The target is adenylyl-sulfate kinase from Bacillales.

Target sequence: MQKGLVIWFTGLPNAGKTTISKLLEKELKLKGYDVERIDSDEVPRSLTKELSSDWFIRQKQKSTNIIYVAKLLYKHCIIVLISSVGRLRKMRETARNEIDDFVEIYLRCSLNTRLERDQLAKYSRYPSTIHYYEEPNHPEMIIDTDQLSPNDAVQQILDYLSAHGMIAGAKVDEYT

Starting minibinder: MSIYDSLTLDEKMLVFFIAVKIRAGEEVNLTKEQKEIFIKVAKRLKAKDTEEAFDKIGKLAKEYIMNQPYID

Backbone model:
């Protein structure tokens, strides 16, 4: 039985969270793992956006909802890939403290590159609060997505997970 | 046009940082760079001292937080 695992991809909008989590999902499924993605832009709006009108309370509510779903999946031995800015560090730390097999991956990306990727014009439509983000203090990984291709980033993540026993290493059929 | 809308991006980010820390019940510890921005905002708000500056900034940020549209 595979162990449950929660990977939180954190980083500012357009840092590559969705792209990398989808590629990692594909690779993990090809390896035979049960994987679910929780992307804050894909889940029903009632879970992430149609919440308190108070920005601070809304950030806490959003993270609480995402963590709850992640924990339900995790206890059933599913690999959970969270794609969410998670702007308040304390909320990501709540997930870390409540989930034994937790990996925080900080996708770091220059503002210039995030602006170049901004197909939905989020940075022009939300010019101030979109920048609020509390960087991780001790993430398991930092990936500079403006310096590394998505496929190379996914390979680094797979190598990390294998080296730490969170997924099996390169499997060789022992009868071949 | 509100006073908040007239702030530079760095000034808006400082105001918001302070508001979030206050709402979280955390200490507000400013870097040297943030302190320089704080002084500029305090002067813009015509605060007479640091305590009044934090009070005015907190009120400004509270109004801003309540009016933010949904984003990512």
């Amino acid at each position: 039985m595979q162990k449950g695992l929660v990977i939180w991809f954190t980083g500012l909008p357009n840092a590559g969270k969705t792209t990398i989590s989808k590629l990692l999902e594909k690779e993990l499924k090809l390896k035979g793992y049960d994987v679910e993605r929780i992307d804050s832009d894909e889940v029903p709006r009632s879970l992430t956006k149609e919440l308190s009108s108070d920005w601070f309370i809304r950030q806490k509510q959003k993270s609480t909802n995402i963590i709850y779903v992640a924990k339900l999946l995790y206890k059933h031995c599913i690999i959970v890939l969270i794609s969410s800015v998670g702007r308040l560090r304390k909320m990501r730390e709540t997930a870390r403290n409540e989930i034994d097999d937790f990996v925080e991956i900080y996708l770091r990306c220059s503002l210039n590159t995030r602006l170049e990727r901004d197909q939905l014009a989020k940075y022009s439509r939300y010019p101030s609060t979109i920048h609020y983000y509390e960087e991780p203090n001790h993430p398991e990984m930092i990936i500079d997505t403006d310096q590394l291709s998505p496929n190379d980033a996914v390979q680094q993540i797979l190598d990390y997970l294998s080296a730490h026993g969170m997924i099996a290493g390169a499997k060789v059929d022992e009868y071949t | 046009m509100s006073i908040y809308d007239s702030l530079t991006l760095d000034e808006k980010m400082l105001v918001f940082f302070i508001a979030v820390k206050i709402r979280a019940g955390e200490e507000v510890n400013l870097t040297k760079e943030q302190k320089e921005i704080f002084i500029k905002v305090a002067k813009r708000l015509k605060a007479k001292d640091t305590e009044e500056a934090f009070d005015k900034i907190g009120k400004l940020a509270k109004e801003y937080i309540m009016n933010q549209p949904y984003i990512d």

Every structure and binding effect described here is a computational prediction, not a measurement.

## Variant 1: Val20Met, Asp72Glu

With Val20Met in helix 1 and Asp72Glu at the tip of its C-terminal tail, the binder is predicted to bind more weakly than the starting design, which remains the baseline. Val20 sits against the target's Trp55, Phe56 and Tyr132, whereas Asp72 only grazes the surface. Methionine may be too long for that aromatic patch, but the variant cannot be placed reliably, so its contacts are unknown.

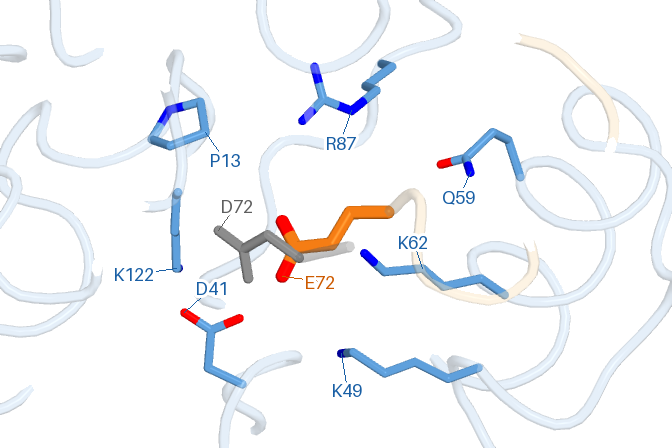
Asp72Glu, with the old side chain gray, the new one orange and target residues, including Asp41, Lys49 and Lys122, blue. The close-ups each come from a single predicted structure, whose polar contacts are dashed; the discussion ignores those that don't recur across predictions.

## Variant 2: Val20Phe, Tyr70Lys

Val20Phe with the tail substitution Tyr70Lys is expected to reduce affinity. Tyr70 lies along the target's Lys49, Glu50 and Arg58, so lysine would bring a positive charge near two others, while phenylalanine could crowd the aromatic patch. Both explanations are inferences, as no dependable binding mode emerges.

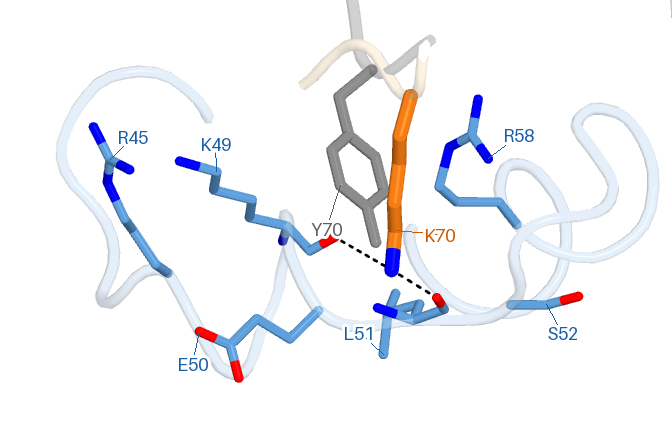
Tyr70Lys beside target residues Lys49, Glu50, Leu51 and Arg58.

## Variant 3: Phe17Ile, Arg23Ile

The helix 1 pair Phe17Ile and Arg23Ile is predicted to be deleterious. In the baseline, Phe17 touches the target's Tyr132, and Arg23 forms a salt bridge with target Asp54 while leaning on Phe56. The new arrangement is uncertain, but isoleucine offers neither an aromatic ring nor a charge.

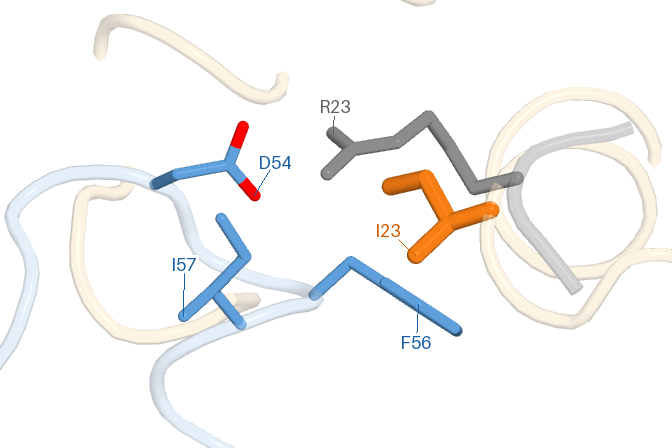
Arg23Ile laid onto the baseline pose, near target Asp54, Phe56 and Ile57.

## Variant 4: Leu9Ala, Val20Glu

Weaker binding is predicted for Leu9Ala with Val20Glu, both in helix 1. The modelled complex is too doubtful to interpret, leaving the old contacts as the guide. Alanine would shorten the side chain that reaches the target's His131, and glutamate would put a charge among aromatic rings, where shedding water is costly.

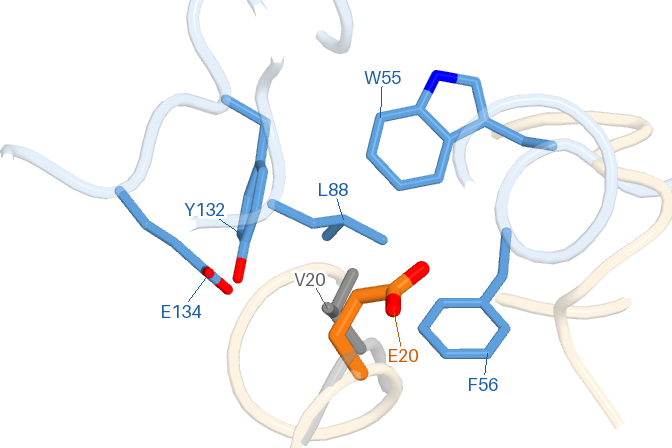
Val20Glu superimposed on the baseline pose, with target Trp55, Phe56 and Tyr132.

## Variant 5: Lys12Tyr, Glu26Leu

Combining Lys12Tyr in helix 1 with Glu26Leu in the following loop is expected to reduce affinity. The original residues only brush the target's Ser128 and Lys90, respectively. Such marginal contacts do not explain the result, and the variant has no trustworthy placement to inspect.

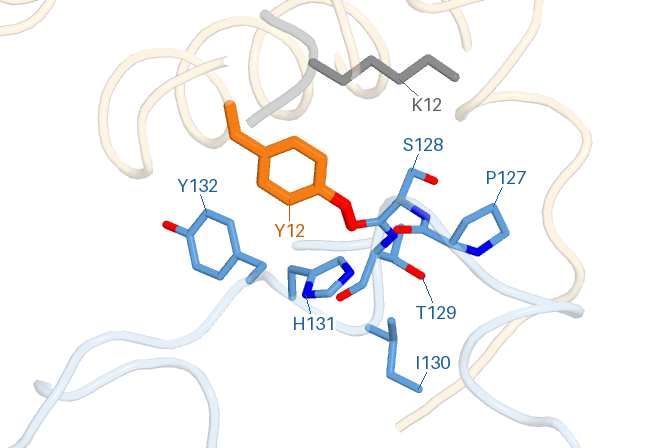
Lys12Tyr alongside the target segment from Pro127 to Tyr132.

## Variant 6: Ala24Asp, Ile71Leu

A binder carrying Ala24Asp in helix 1 and Ile71Leu in the tail is predicted to bind more weakly. Ala24 rests against the target's Phe56, and Ile71 against its Tyr126 and Ile130. Aspartate may be too polar for the first site, or leucine poorly shaped for the second, though the new contacts remain unresolved.

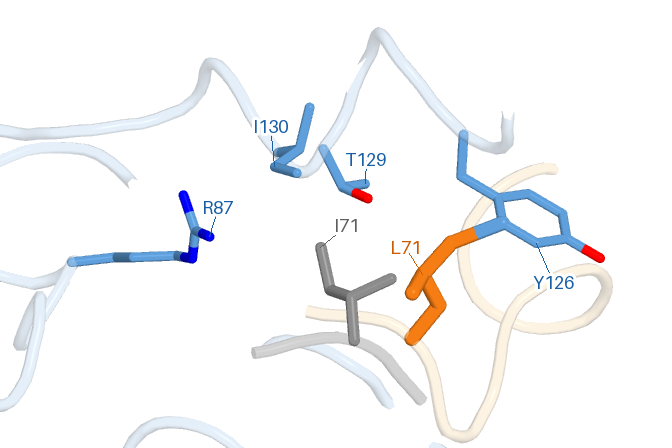
Ile71Leu with target residues Arg87, Tyr126, Thr129 and Ile130.

## Variant 7: Phe16Met, Tyr70Asp

Phe16Met in helix 1 and Tyr70Asp in the tail are together expected to enhance affinity, and this variant becomes the baseline. Met16 keeps phenylalanine's contacts with the target's Trp55 and Tyr132 and trades Thr129 for Ile130. Asp70 gives up tyrosine's hydrogen bonds to target Leu51 and Tyr126, but forms a salt bridge with Arg58 and a hydrogen bond with Gln59. An acid plausibly suits this basic region.

The binder also shifts. Its Gln68 now hydrogen-bonds to the backbone of target Ile130, and its Ile71 backbone to target Arg87, while helix 1 loses touch with target His131. Neither substitution can be credited alone.

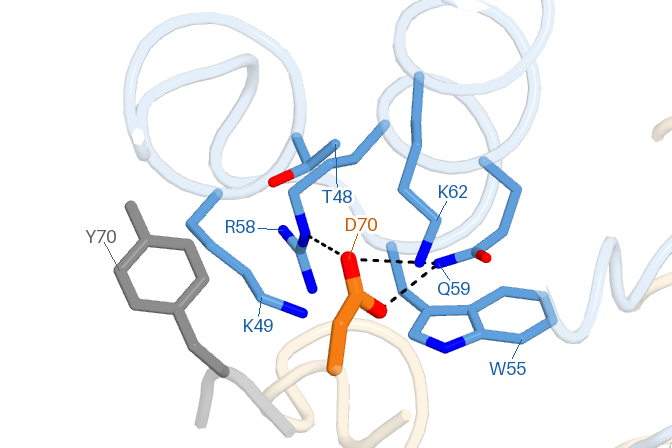
Tyr70Asp, with the old binder laid onto the new pose, near target Arg58, Gln59 and Lys62.

## Variant 8: Met16Ser, Phe17Arg

The adjacent helix 1 substitutions Met16Ser and Phe17Arg are predicted to be strongly deleterious. Both baseline residues touch the target's Tyr132, and Met16 also reaches its Trp55 and Ile130. No reliable complex is obtained, but a small polar residue beside a charged one probably covers this hydrophobic surface poorly.

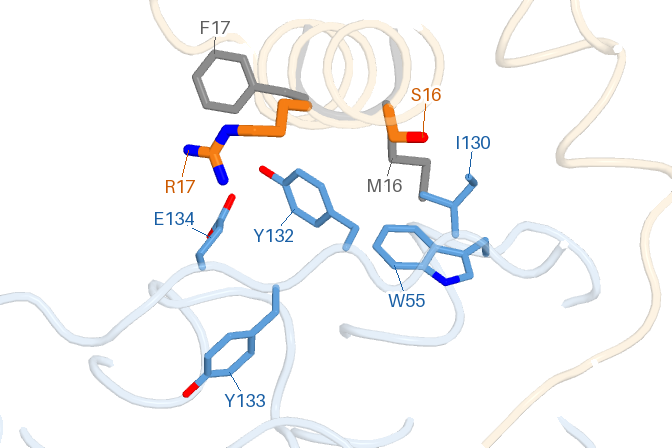
Met16Ser and Phe17Arg laid onto the baseline pose, by target Trp55, Ile130 and Tyr132.

## Variant 9: Val20Ala, Gln68Met

Pairing Val20Ala with Gln68Met in the tail is expected to reduce affinity. Alanine offers less surface to the target's Trp55 and Tyr132, and methionine cannot reproduce glutamine's hydrogen bond to the backbone of target Ile130. Either could matter, although how this variant docks is unclear.

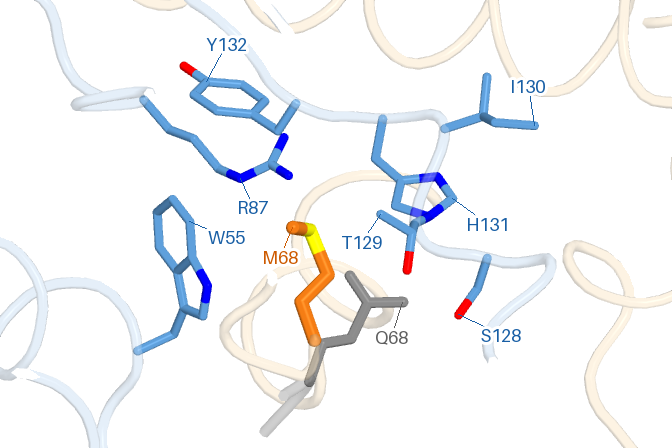
Gln68Met among target residues Trp55, Thr129 and Ile130.

## Variant 10: Lys12Tyr, Ala24Val

With Lys12Tyr and Ala24Val in helix 1, the design is predicted to bind much more weakly. In this baseline, Lys12 lies against the target's Ile130 and Ala24 against its Phe56. Both replacements add bulk and may stop the helix from seating, but the modelled position is too uncertain to confirm that.

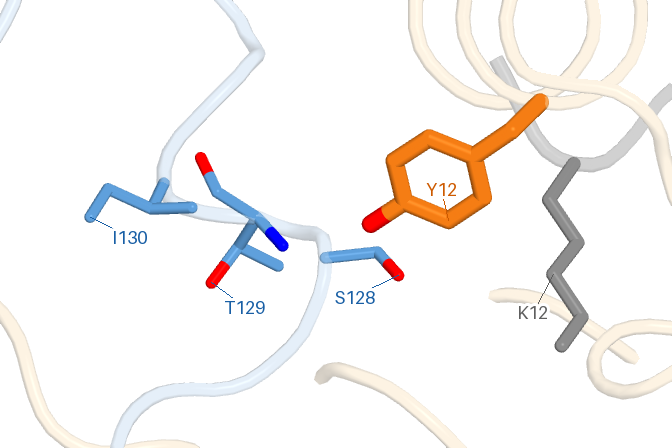
Lys12Tyr next to target Ser128, Thr129 and Ile130.

## Variant 11: Phe17Ile, Lys21Glu

A large drop in affinity is expected from Phe17Ile with Lys21Glu, again in helix 1. Lys21 forms a salt bridge with the target's Glu134, although it also lies near target Arg89. Reversing its charge could turn that bridge into repulsion, while isoleucine removes the ring facing target Tyr132. The new side chains cannot be positioned with confidence.

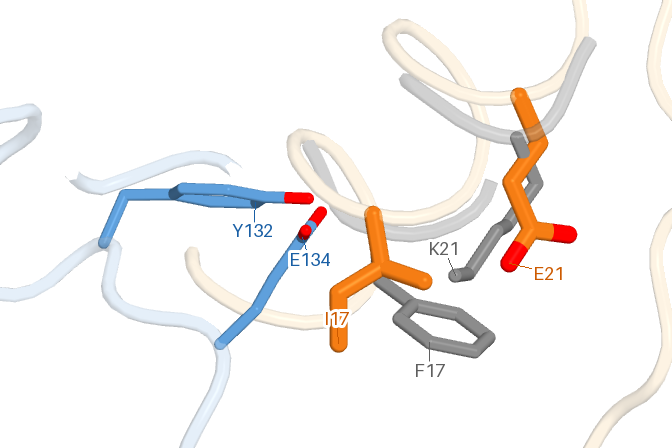
Lys21Glu and Phe17Ile with target Tyr132 and Glu134.

## Variant 12: Pro69Ile, Asp72Gly

In the tail, Pro69Ile plus Asp72Gly is predicted to be strongly deleterious. Pro69 makes little contact in the baseline, but Asp72 now forms salt bridges with the target's Lys49 and Lys62 and a hydrogen bond with its Ser40. Glycine deletes the carboxylate responsible, and both substitutions may loosen the tail. No well-defined binding mode is found.

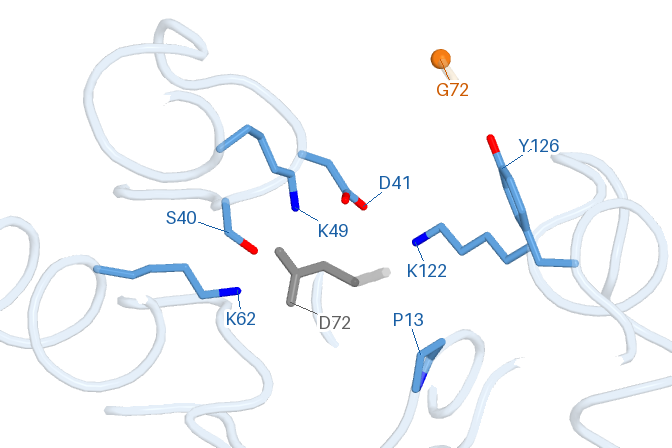
Asp72Gly overlaid on the baseline pose, near target Ser40, Lys49 and Lys62.

## Variant 13: Val20Leu, Asn67Gln

Val20Leu and the tail substitution Asn67Gln give a design predicted to bind more weakly. Leu20 keeps the target's Trp55 and Tyr132 and adds Phe56, while binder position 67 stays peripheral. The pose shifts, restoring contact with target His131 but breaking the hydrogen bonds from Gln68 to target Ile130 and from Asp70 to target Gln59. The larger leucine may gain local contact at the tail's expense.

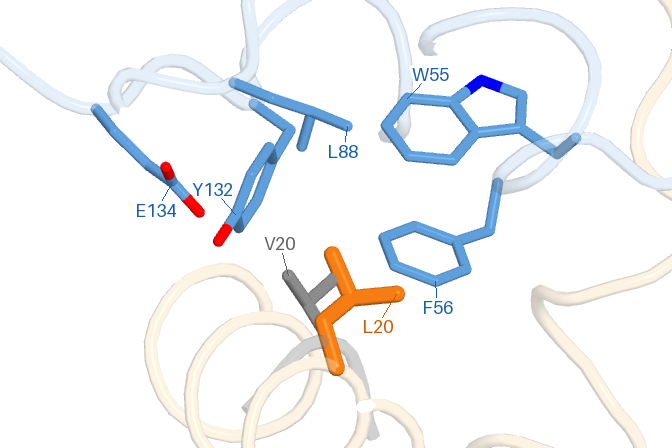
Val20Leu amid target Trp55, Phe56, Leu88 and Tyr132.

## Variant 14: Lys12Gln, Ile65Met

With Lys12Gln in helix 1 and Ile65Met in helix 3, the design is predicted to bind much more tightly, and both are carried forward. Ile65 has no persistent contact in the previous baseline, whereas Met65 lies against the target's Trp55 and shares a backbone-to-backbone hydrogen bond with it. Gln12 meets target Ser128, where lysine touches Ile130.

Elsewhere, the binder's Tyr4 and Met13 engage target Ser128, and Leu9 regains target His131. Some contacts go, including Met66's with target Trp55 and Gln68's hydrogen bond to target Ile130. Better seating of both helices may outweigh those losses, though each substitution's share is unknown.

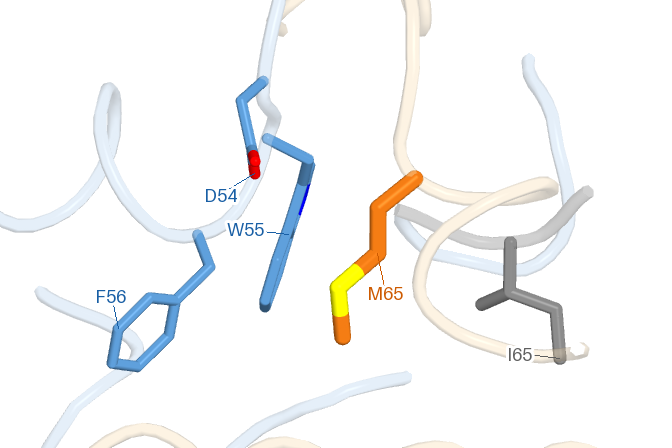
Ile65Met beside target Asp54, Trp55 and Phe56.

## Variant 15: Glu51Asp, Gln68Met

Glu51Asp in helix 3, together with Gln68Met, is expected to reduce affinity. Binder position 51 has no lasting contact either way. Met68 retains the target's Trp55, Thr129 and Arg58 but loses Pro127, as does the binder's Pro69. Tyr64 also loses its hydrogen bond to the backbone of target Ser128. Glutamine may help organize this region, although an indirect effect of Asp51 cannot be excluded.

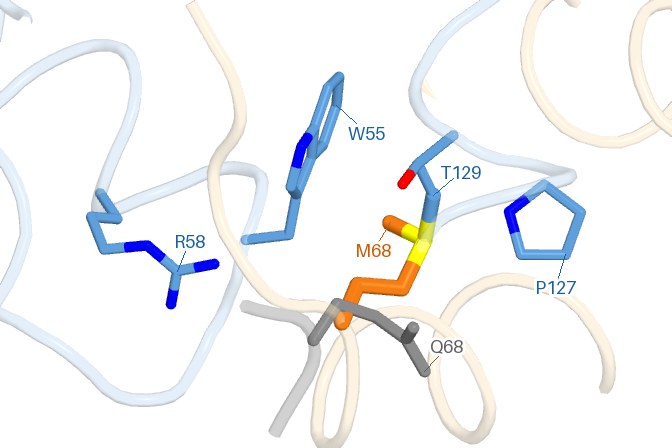
Gln68Met with target Trp55, Arg58, Pro127 and Thr129.

## Variant 16: Lys62Arg, Asp70Glu

Lys62Arg in the binder's helix 3 and Asp70Glu in its tail are predicted to be roughly neutral as a pair, so the baseline stands. Glu70 preserves aspartate's salt bridges to the target's Arg58 and Lys62 and its hydrogen bond to Gln59, suggesting that charge matters more here than length. The binder's Arg62 only skims target Asp54.

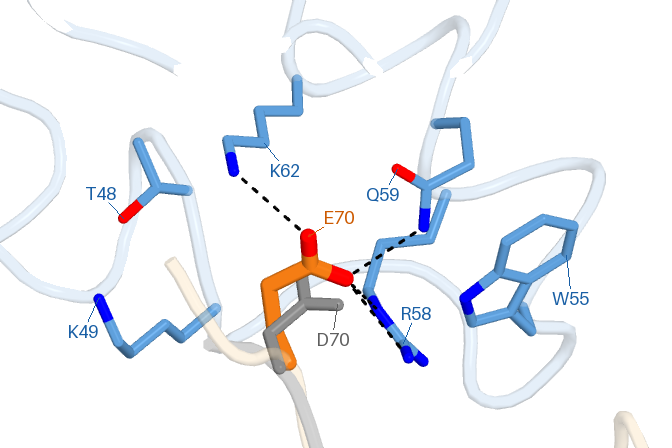
Asp70Glu near target Lys49, Arg58, Gln59 and Lys62.

## Variant 17: Ala19Gly, Ile71Val

The combination of Ala19Gly in helix 1 and Ile71Val in the tail is predicted to be beneficial and becomes the baseline. Neither residue at binder position 19 makes steady contact. Val71 keeps the backbone hydrogen bond to the target's Arg87 and the contacts with Tyr126 and Ile130, while exchanging Pro13 for Lys122. A smaller beta-branched residue may fit more comfortably, but the contacts do not clearly explain the gain.

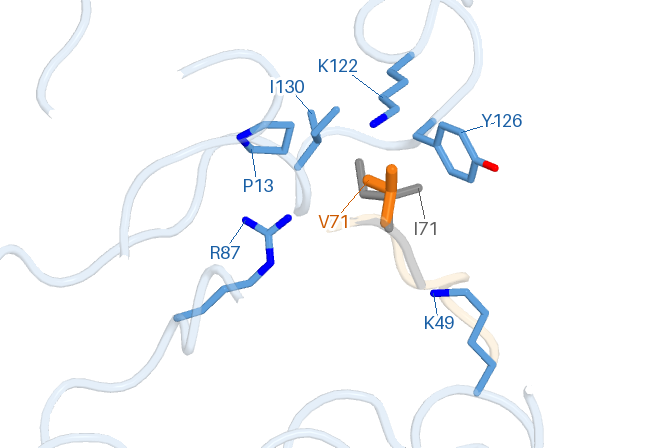
Ile71Val among target Pro13, Arg87, Lys122, Tyr126 and Ile130.

## Variant 18: Lys21Asp, Met65Leu

Much weaker binding is predicted for Lys21Asp in helix 1 with Met65Leu in helix 3. Asp21 replaces the salt bridge to the target's Glu134 with a close pair of negative charges. Leu65 retains both of methionine's interactions with target Trp55, although Val20 loses that tryptophan and Asp72 approaches target Asp41. Charge reversal is the more obvious explanation, but leucine may contribute.

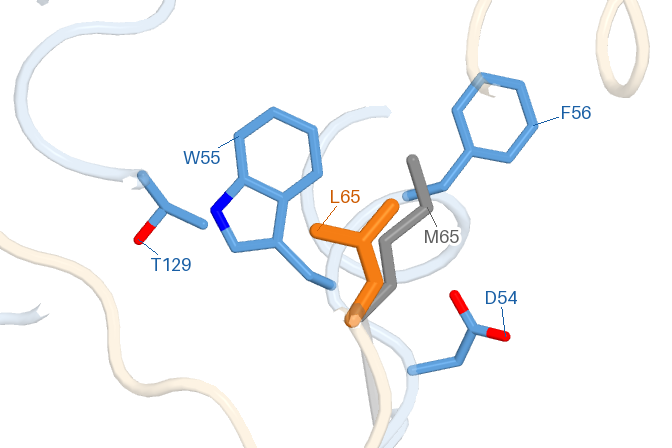
Met65Leu with target Asp54, Trp55, Phe56 and Thr129.

## The resulting design

Variant 17 is the best overall and is predicted to bind much more tightly than the starting design. It carries Lys12Gln, Phe16Met, Ala19Gly, Ile65Met, Tyr70Asp and Ile71Val.

Final sequence: MSIYDSLTLDEQMLVMFIGVKIRAGEEVNLTKEQKEIFIKVAKRLKAKDTEEAFDKIGKLAKEYMMNQPDVD

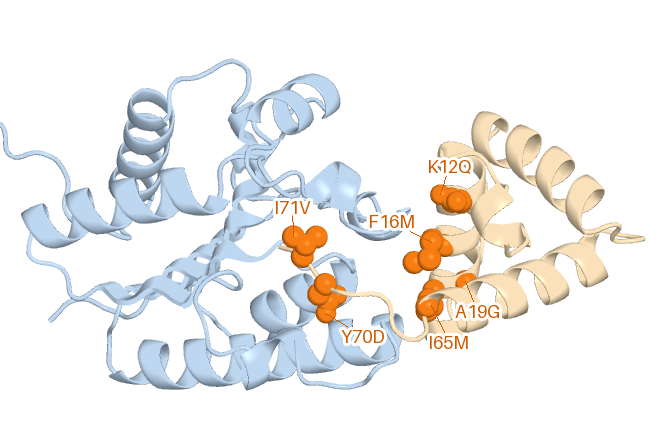
The final complex, with the target pale blue, the binder pale orange and side chains that differ from the start as orange spheres.

## What the predictions favor

Because the substitutions come in pairs, preferences at single positions are inferences. The predictions favor moderately sized hydrophobic residues over the target's Trp55, Phe56 and Tyr132, supplied by the binder's Met16, Val20 and Met65. Every variant replacing Val20, whether with a larger, smaller or charged residue, is predicted to bind more weakly, as is every one replacing Phe17. Beside this patch, positive charges at binder positions 21 and 23 pair with target Glu134 and Asp54.

Target Ser128 suits neutral hydrogen-bonding partners, here Tyr4, Gln12 and Tyr64, while the binder's Leu9 and Met13 cover target His131. In the tail, the predictions favor glutamine at 68, a compact valine at 71, an acid at 70 facing target Arg58 and Lys62, and aspartate at 72 facing target Ser40 and Lys62.

They argue against acids at binder positions 20, 21 and 24, extra bulk at 12 and 24, serine with arginine at 16 and 17, lysine at 70, and removing the side chain at 72.